Engineer: This site features an exposed isoleucine on a strand, right beside a glycine. It belongs to a CUB domain of human cubilin, and the binder is a nanobody, with each chain numbered sequentially.
The target: CGGTFYMAEGIFNSPGYPDIYPPNVECVWNIVSSPGNRLQLSFISFQLEDSQDCSRDFVEIREGNATGHLVGRYCGNSFPLNYSSIVGHTLWVRFISDGSGSGTGFQATFMKI
The starting nanobody: QVQLAETGGGLVQPGGARTLSCAASESIYKFPVMGWYRQAPGKPRELVAEILRRGATNYGDSLKGRFTISRDNAANTVNLQMNNLAPEDTALYYCNAKIISGGRPSEYWGQGTQVTVSS

In silico complex, binder last:
Amino acid sequence: CGGTFYMAEGIFNSPGYPDIYPPNVECVWNIVSSPGNRLQLSFISFQLEDSQDCSRDFVEIREGNATGHLVGRYCGNSFPLNYSSIVGHTLWVRFISDGSGSGTGFQATFMKI
Amino acid sequence: QVQLAETGGGLVQPGGARTLSCAASESIYKFPVMGWYRQAPGKPRELVAEILRRGATNYGDSLKGRFTISRDNAANTVNLQMNNLAPEDTALYYCNAKIISGGRPSEYWGQGTQVTVSS
């Protein structure tokens, strides 16, 4: 799971989608466009095990890389809102599952804007 | 209401090929994502293939190389070419179309078409 995308549009999903996602995984997706381009990230499906402060299973979205500006951290059944990058041309997405709990995961699409 | 109609299912011999077609009641370019899922008896539904409006494709983890998704603009269909079919490919195949919007994602499903691979 995970990888780096350079294309103008794409789609990615949690492992096992649309079936339940496996425990104890970490997936990282890097979405990279050219300088001067902006990216939009949209979720089609989102169902993760809920937890306090999304401390167990979650999706984390940042601009740039793992230390970049935090866009948000999401779990449960609440869809992340569509996000258009403000200043960057790279989005970093991480999915984490712990040893317990599960859900059907997520599916997301991206495109240059 | 969007309607999706699958055709092309049926009985096929191992090693054979088959093309499934999904016709939509509206232009297929209205949907950011269209694709195919399948479900075999007693198994969870799995992703087979998807195609995005601009032509990018996504395939299920175990299905790359044998299956190809495409659009046919003249027929207004999304097609799945399946080659080298094996008994494990026996399933009900569903067309799916997705509308991606802010807080309101929606999907449409066809009724499914059965593909049976028998020895």

Analyst: That isoleucine is target Ile11, covered by binder Val33, Leu52 and Asn58. The nanobody's CDR2 loop lies along target Glu9, and CDR3 reaches target Ile44. The structures, and every verdict on whether a change helps, hurts or preserves binding, are computed rather than measured.

Engineer: Is this binder improved by lysine in place of Leu52, isoleucine in place of Lys98 and leucine in place of Ile100?

Analyst: It appears not; predicted binding worsens greatly, and no reliable pose emerges. The mutant puts a charge where Leu52 meets target Glu9, Gly10 and Ile11, removes Lys98's hydrogen bond to target Gln107, and reshapes a contact with target Ile44. Any of these could contribute.

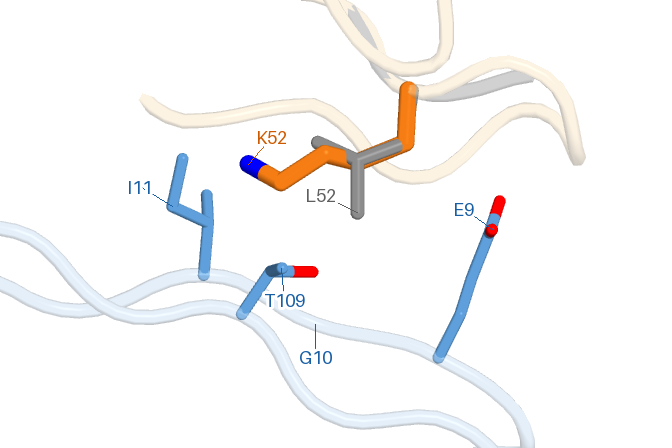
Lysine in place of Leu52, overlaid on the earlier pose, with the old side chain gray, the new one orange and target Glu9, Gly10 and Ile11 blue. The close-ups each come from a single predicted structure, whose polar contacts are dashed; the description keeps to bonds found in a majority of the models.

Engineer: Can you tell me whether leucine in place of Arg54 improves or worsens binding?

Analyst: It is predicted to worsen it. This CDR2 position keeps its backbone hydrogen bond to target Glu9 and gains contact with target Met111, but the binder loses packing elsewhere, including Val33 against target Ile11 and its framework against target Pro18 and Asp19. Those losses may outweigh the gain.

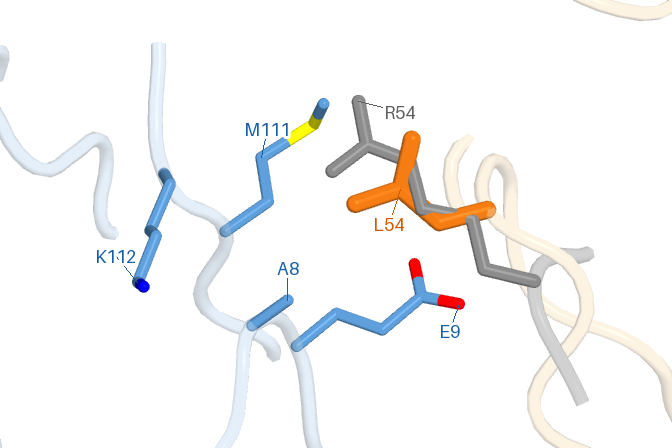
Leucine in place of Arg54, near target Glu9 and Met111.

Engineer: Describe the change in predicted affinity resulting from lysine in place of Glu50.

Analyst: Predicted affinity falls steeply, with no dependable pose. Glu50 in CDR2 accepts a hydrogen bond from target Gln107. Lysine cannot play that role, and it probably brings an unwelcome positive charge near binder Lys98.

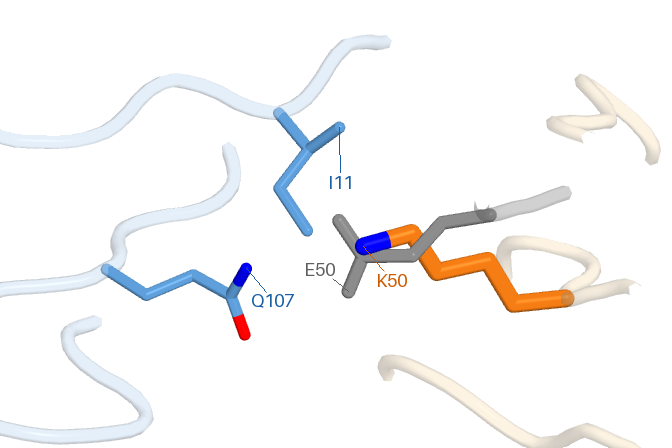
Lysine in place of Glu50, near target Ile11 and Gln107.

Engineer: Is the mutant with glutamate in place of Leu52 predicted to improve on the running best?

Analyst: No, it is a large step backward, and the model cannot place the binder with confidence. A carboxylate likely suits neither the greasy side chain of target Ile11 nor the like charge of target Glu9.

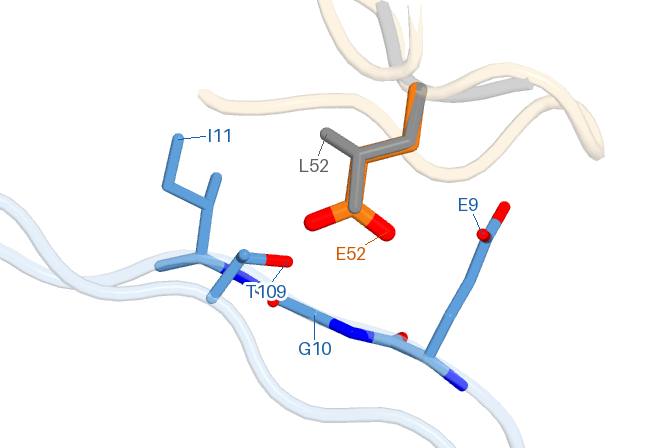
Glutamate in place of Leu52, overlaid on the earlier pose beside target Glu9, Gly10 and Ile11.

Engineer: Is phenylalanine in place of Leu52 something I'd regret ordering?

Analyst: Probably; predicted binding gets far worse, again without a trustworthy pose. Phenylalanine is hydrophobic too, so shape seems to matter as well. Leucine may fit the space over target Gly10 in a way a broad, rigid ring cannot.

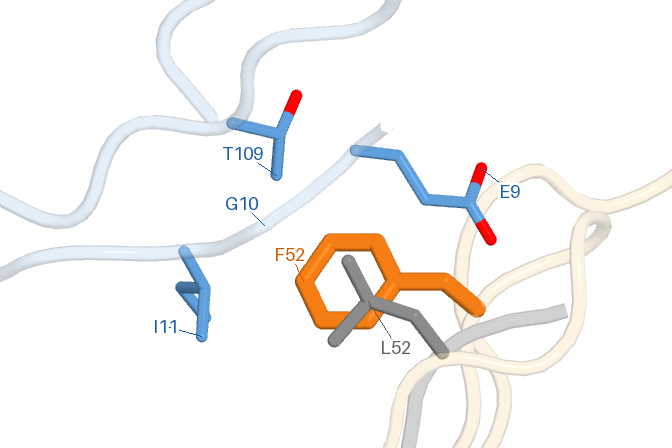
Phenylalanine in place of Leu52, beside target Glu9, Gly10 and Ile11.

Engineer: Is the binder improved by methionine in place of Leu52, alanine in place of Asn58 and threonine in place of Ile100?

Analyst: It appears not; modelled binding is much worse, and the pose is uncertain. Methionine lacks leucine's branching, alanine gives up Asn58's hydrogen bond to target Asn13, and threonine offers target Ile44 less nonpolar surface. Their effects can't be separated.

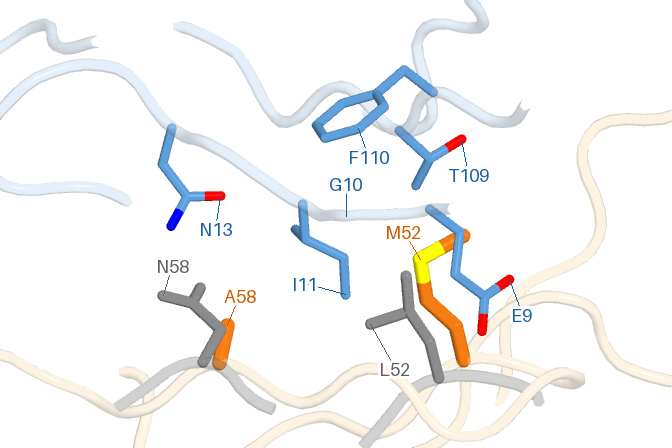
Methionine in place of Leu52 and alanine in place of Asn58, near target Gly10, Ile11 and Asn13.

Engineer: Do phenylalanine in place of both Leu52 and Gly55, plus leucine in place of Ile100, improve or worsen binding?

Analyst: They worsen it greatly in the prediction, leaving no convincing pose. Gly55's backbone hydrogen-bonds to target Glu9, and a ring could strain that turn. But phenylalanine at 52 does such damage alone that this says little about the other changes.

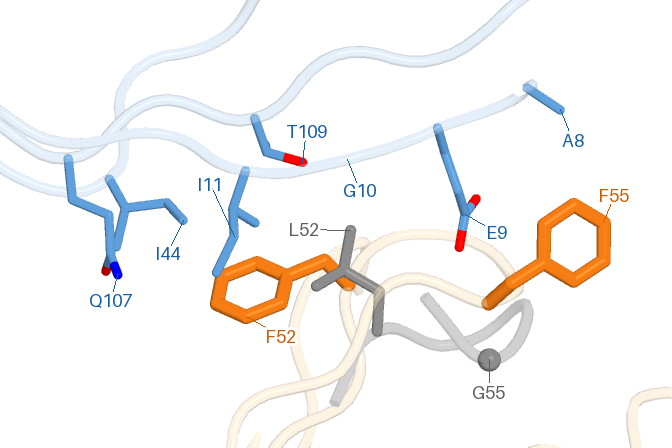
Phenylalanine in place of Leu52 and Gly55, near target Glu9, Gly10 and Ile11.

Engineer: What happens to predicted affinity with lysine in place of Ile100?

Analyst: It holds about steady, so the starting design remains the running best. This CDR3 position trades packing against target Ile44 for hydrogen bonds to target Ser42, Asn82 and the backbone of Phe43. The polar contacts seem to repay the lost packing and no more.

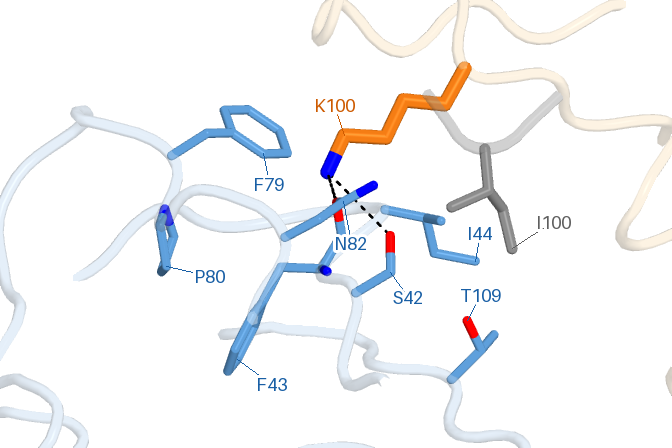
Lysine in place of Ile100, among target Ser42, Phe43, Ile44 and Asn82.

Engineer: Would aspartate in place of Pro105 be a predicted improvement on the running best?

Analyst: No, it is roughly equal and isn't kept. Pro105 in CDR3 rests against target Ile44 and Phe79, whereas aspartate finds no lasting partner. The binder shifts, losing its framework contacts and Glu50's hydrogen bond, while Arg54 bonds to the backbone of target Lys112 and Ile100 meets target Ser42. The rearrangement may compensate.

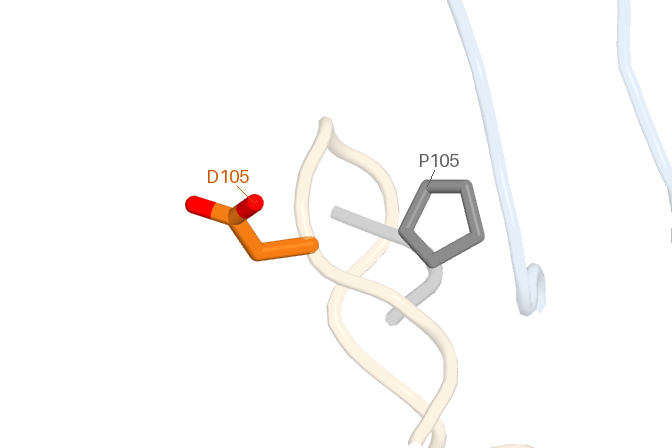
Aspartate in place of Pro105, with the old binder overlaid on the new pose and no target residue close enough to draw.

Engineer: Would I regret ordering valine in place of Ala56?

Analyst: Probably; expected binding drops sharply, and no pose is credible. Ala56 in CDR2 lies against target Glu9 and hydrogen-bonds to it through the backbone. A branched side chain plausibly crowds that close approach.

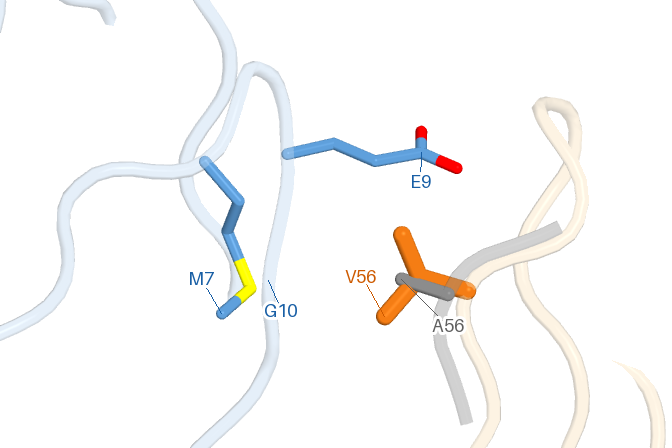
Valine in place of Ala56, near target Met7, Glu9 and Gly10.

Engineer: Is the binder improved by isoleucine in place of Val33, arginine in place of Gly102 and glycine in place of Ser106?

Analyst: It appears not; predicted binding worsens. Ile33 in CDR1 keeps target Ile11 and also reaches target Ile44. In CDR3, previously unengaged positions 102 and 106 now just brush target Leu81 and Ile44, respectively. These contacts don't explain the decline.

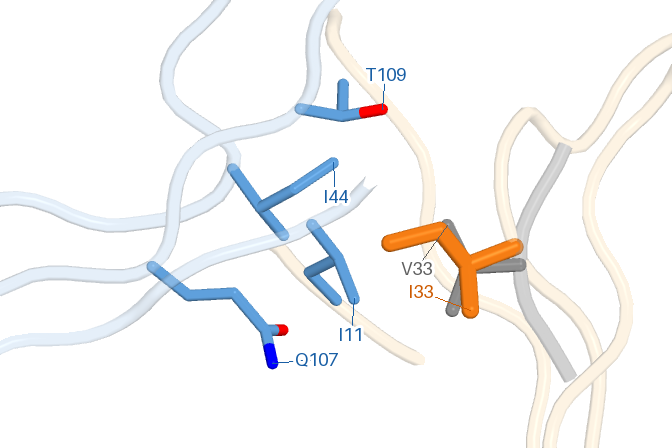
Isoleucine in place of Val33, near target Ile11 and Ile44.

Engineer: Does isoleucine in place of Val33, on its own, improve or worsen binding?

Analyst: It is predicted to improve it, and this becomes the running best. With one extra carbon, the side chain spans target Ile11 and Ile44, probably burying more hydrophobic surface. The previous setback therefore points to one or both CDR3 changes, perhaps through altered loop flexibility.

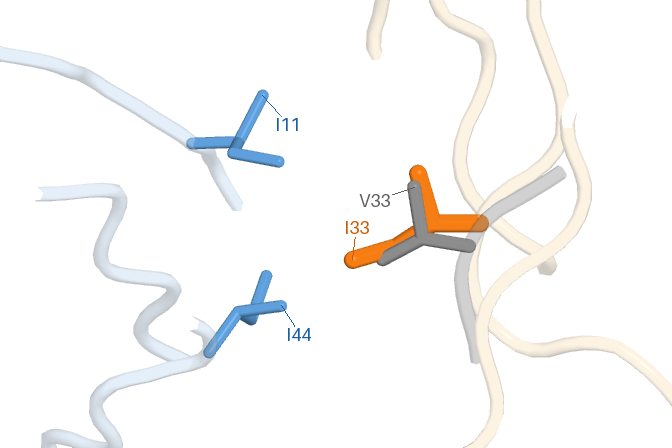
Isoleucine in place of Val33, with target Ile11 and Ile44.

Engineer: Describe the effect of serine in place of Tyr29, leucine in place of Pro32 and leucine in place of Arg54.

Analyst: Predicted affinity rises, and all three join Ile33 in the running best. In CDR1, position 29 stays off the target while Leu32 grazes target Ile44 and Thr109. Leu54 preserves the contacts with target Glu9. Glu50 gains packing against target Ile11, and Asn58 loses its bond to target Asn13. Leucine at 54 was unfavorable alone in the starting design, so either its companions outweigh it or its effect depends on context.

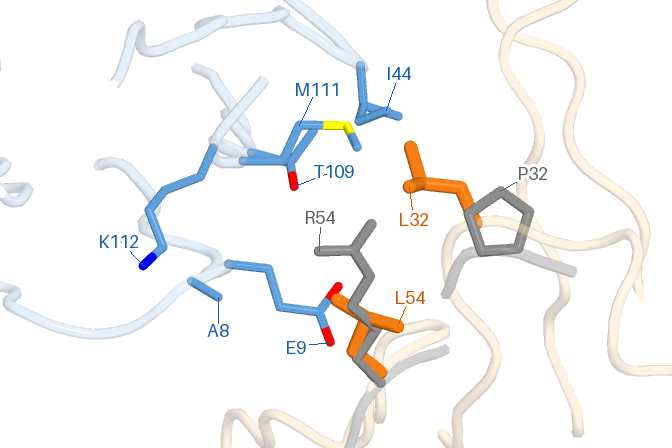
Leucine in place of Arg54 and Pro32, near target Glu9, Ile44 and Thr109.

Engineer: Is the mutant with histidine in place of Arg53 predicted to beat the running best?

Analyst: No, it is a step backward. Arg53 in CDR2 only skims target Glu9, while histidine bonds to it through the backbone and meets target Met111. However, Glu50 comes away from target Ile11. Losing a positive charge near Glu9 might matter, but the contacts don't settle it.

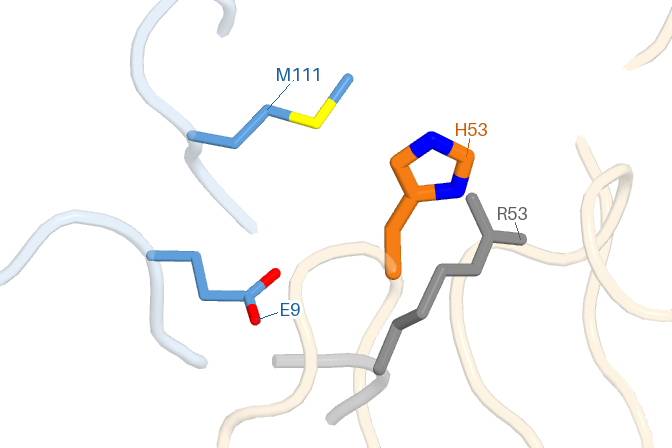
Histidine in place of Arg53, near target Glu9 and Met111.

Engineer: Would I regret ordering asparagine in place of Leu52, arginine in place of Asn58 and valine in place of Ile100?

Analyst: Probably; predicted binding is far worse, with no settled pose. Target Ile11 would face a polar amide and a bulky charged group, and target Ile44 a shorter partner. Losing Leu52 is the leading suspect, though it isn't isolated here.

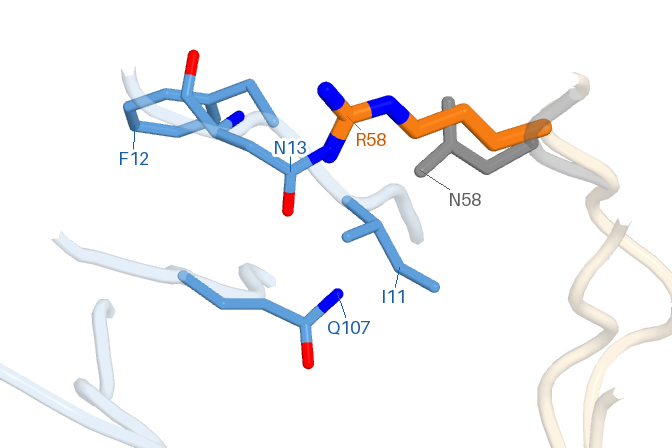
Arginine in place of Asn58, overlaid on the earlier pose near target Ile11 and Asn13.

Engineer: Is the binder improved by methionine in place of Leu32, phenylalanine in place of Leu52 and glutamine in place of Asn58?

Analyst: It appears not; modelled binding deteriorates severely, and the binder has no clear placement. The changes affect a light touch on target Ile44 and Thr109 and two contacts with target Ile11. The ring at 52 could account for the result, so the others remain unjudged.

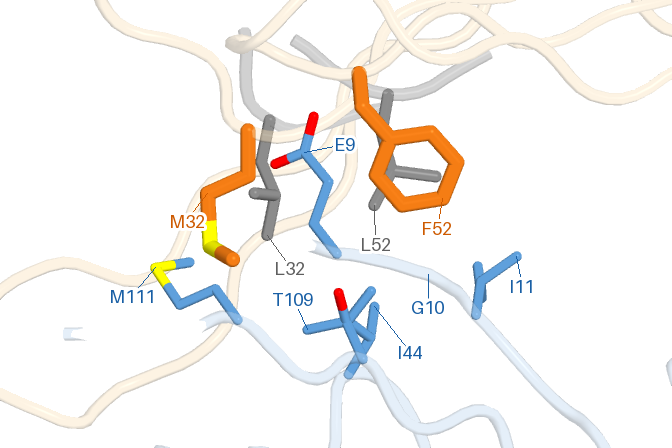
Phenylalanine in place of Leu52 and methionine in place of Leu32, near target Gly10, Ile11, Ile44 and Thr109.

Engineer: Do arginine in place of Lys30, leucine in place of Asn58 and arginine in place of Ile99 improve or worsen binding?

Analyst: They improve predicted binding, and all are kept. Positions 30 in CDR1 and 99 in CDR3 have no persistent target contact before or after. Leu58 lies against target Ile11, as asparagine did, though Glu50 no longer does. With the bond to target Asn13 already gone, a nonpolar side chain plausibly suits 58 better, but the credit belongs to the set.

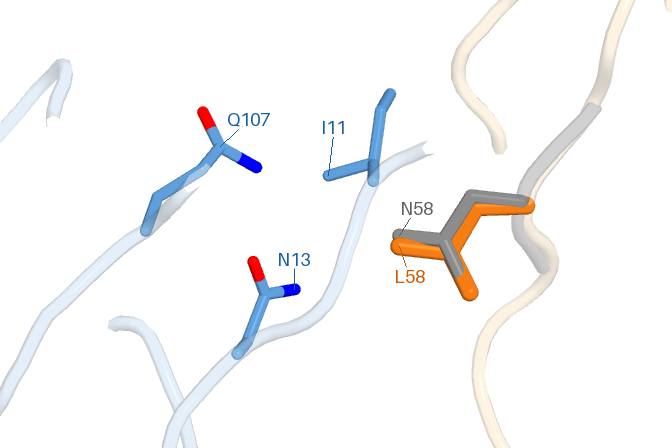
Leucine in place of Asn58, near target Ile11, Asn13 and Gln107.

Engineer: Which design is best overall?

Analyst: That one, which is predicted to bind far better than the start and has a confidently modelled interface. It carries Ser29, Arg30, Leu32, Ile33, Leu54, Leu58 and Arg99.
Its sequence: QVQLAETGGGLVQPGGARTLSCAASESISRFLIMGWYRQAPGKPRELVAEILRLGATLYGDSLKGRFTISRDNAANTVNLQMNNLAPEDTALYYCNAKRISGGRPSEYWGQGTQVTVSS

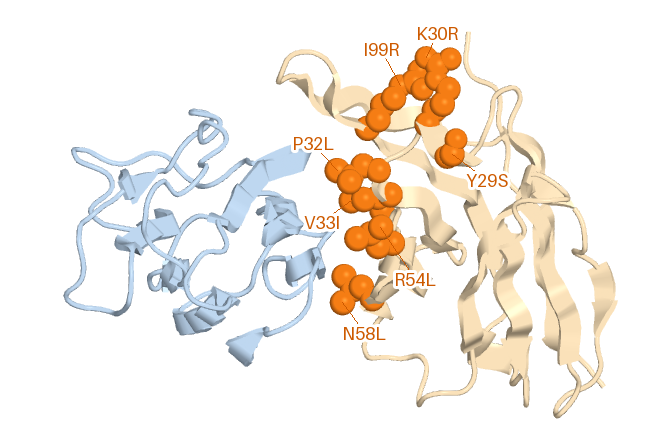
The final complex, with the target pale blue, the binder pale orange and side chains that differ from the start as orange spheres.

Engineer: What does this target want from a binder?

Analyst: The predictions favor aliphatic side chains around target Ile11: leucine at binder position 52, isoleucine at 33, which also reaches target Ile44, and, less certainly, leucine at 58. They favor a close CDR2 approach to target Glu9, with backbone hydrogen bonds from 54 to 56 and a small residue at 56. Glu50 and Lys98 supply hydrogen bonds to target Gln107, while framework Tyr37 and Pro44 meet target Pro18 and Asp19. Positions 100 and 105 also cover target Ile44 but look more forgiving, tolerating lysine and aspartate, respectively. Above all, the predictions argue against reversing the charge at 50, putting valine at 56, or replacing Leu52 with a charged or aromatic residue.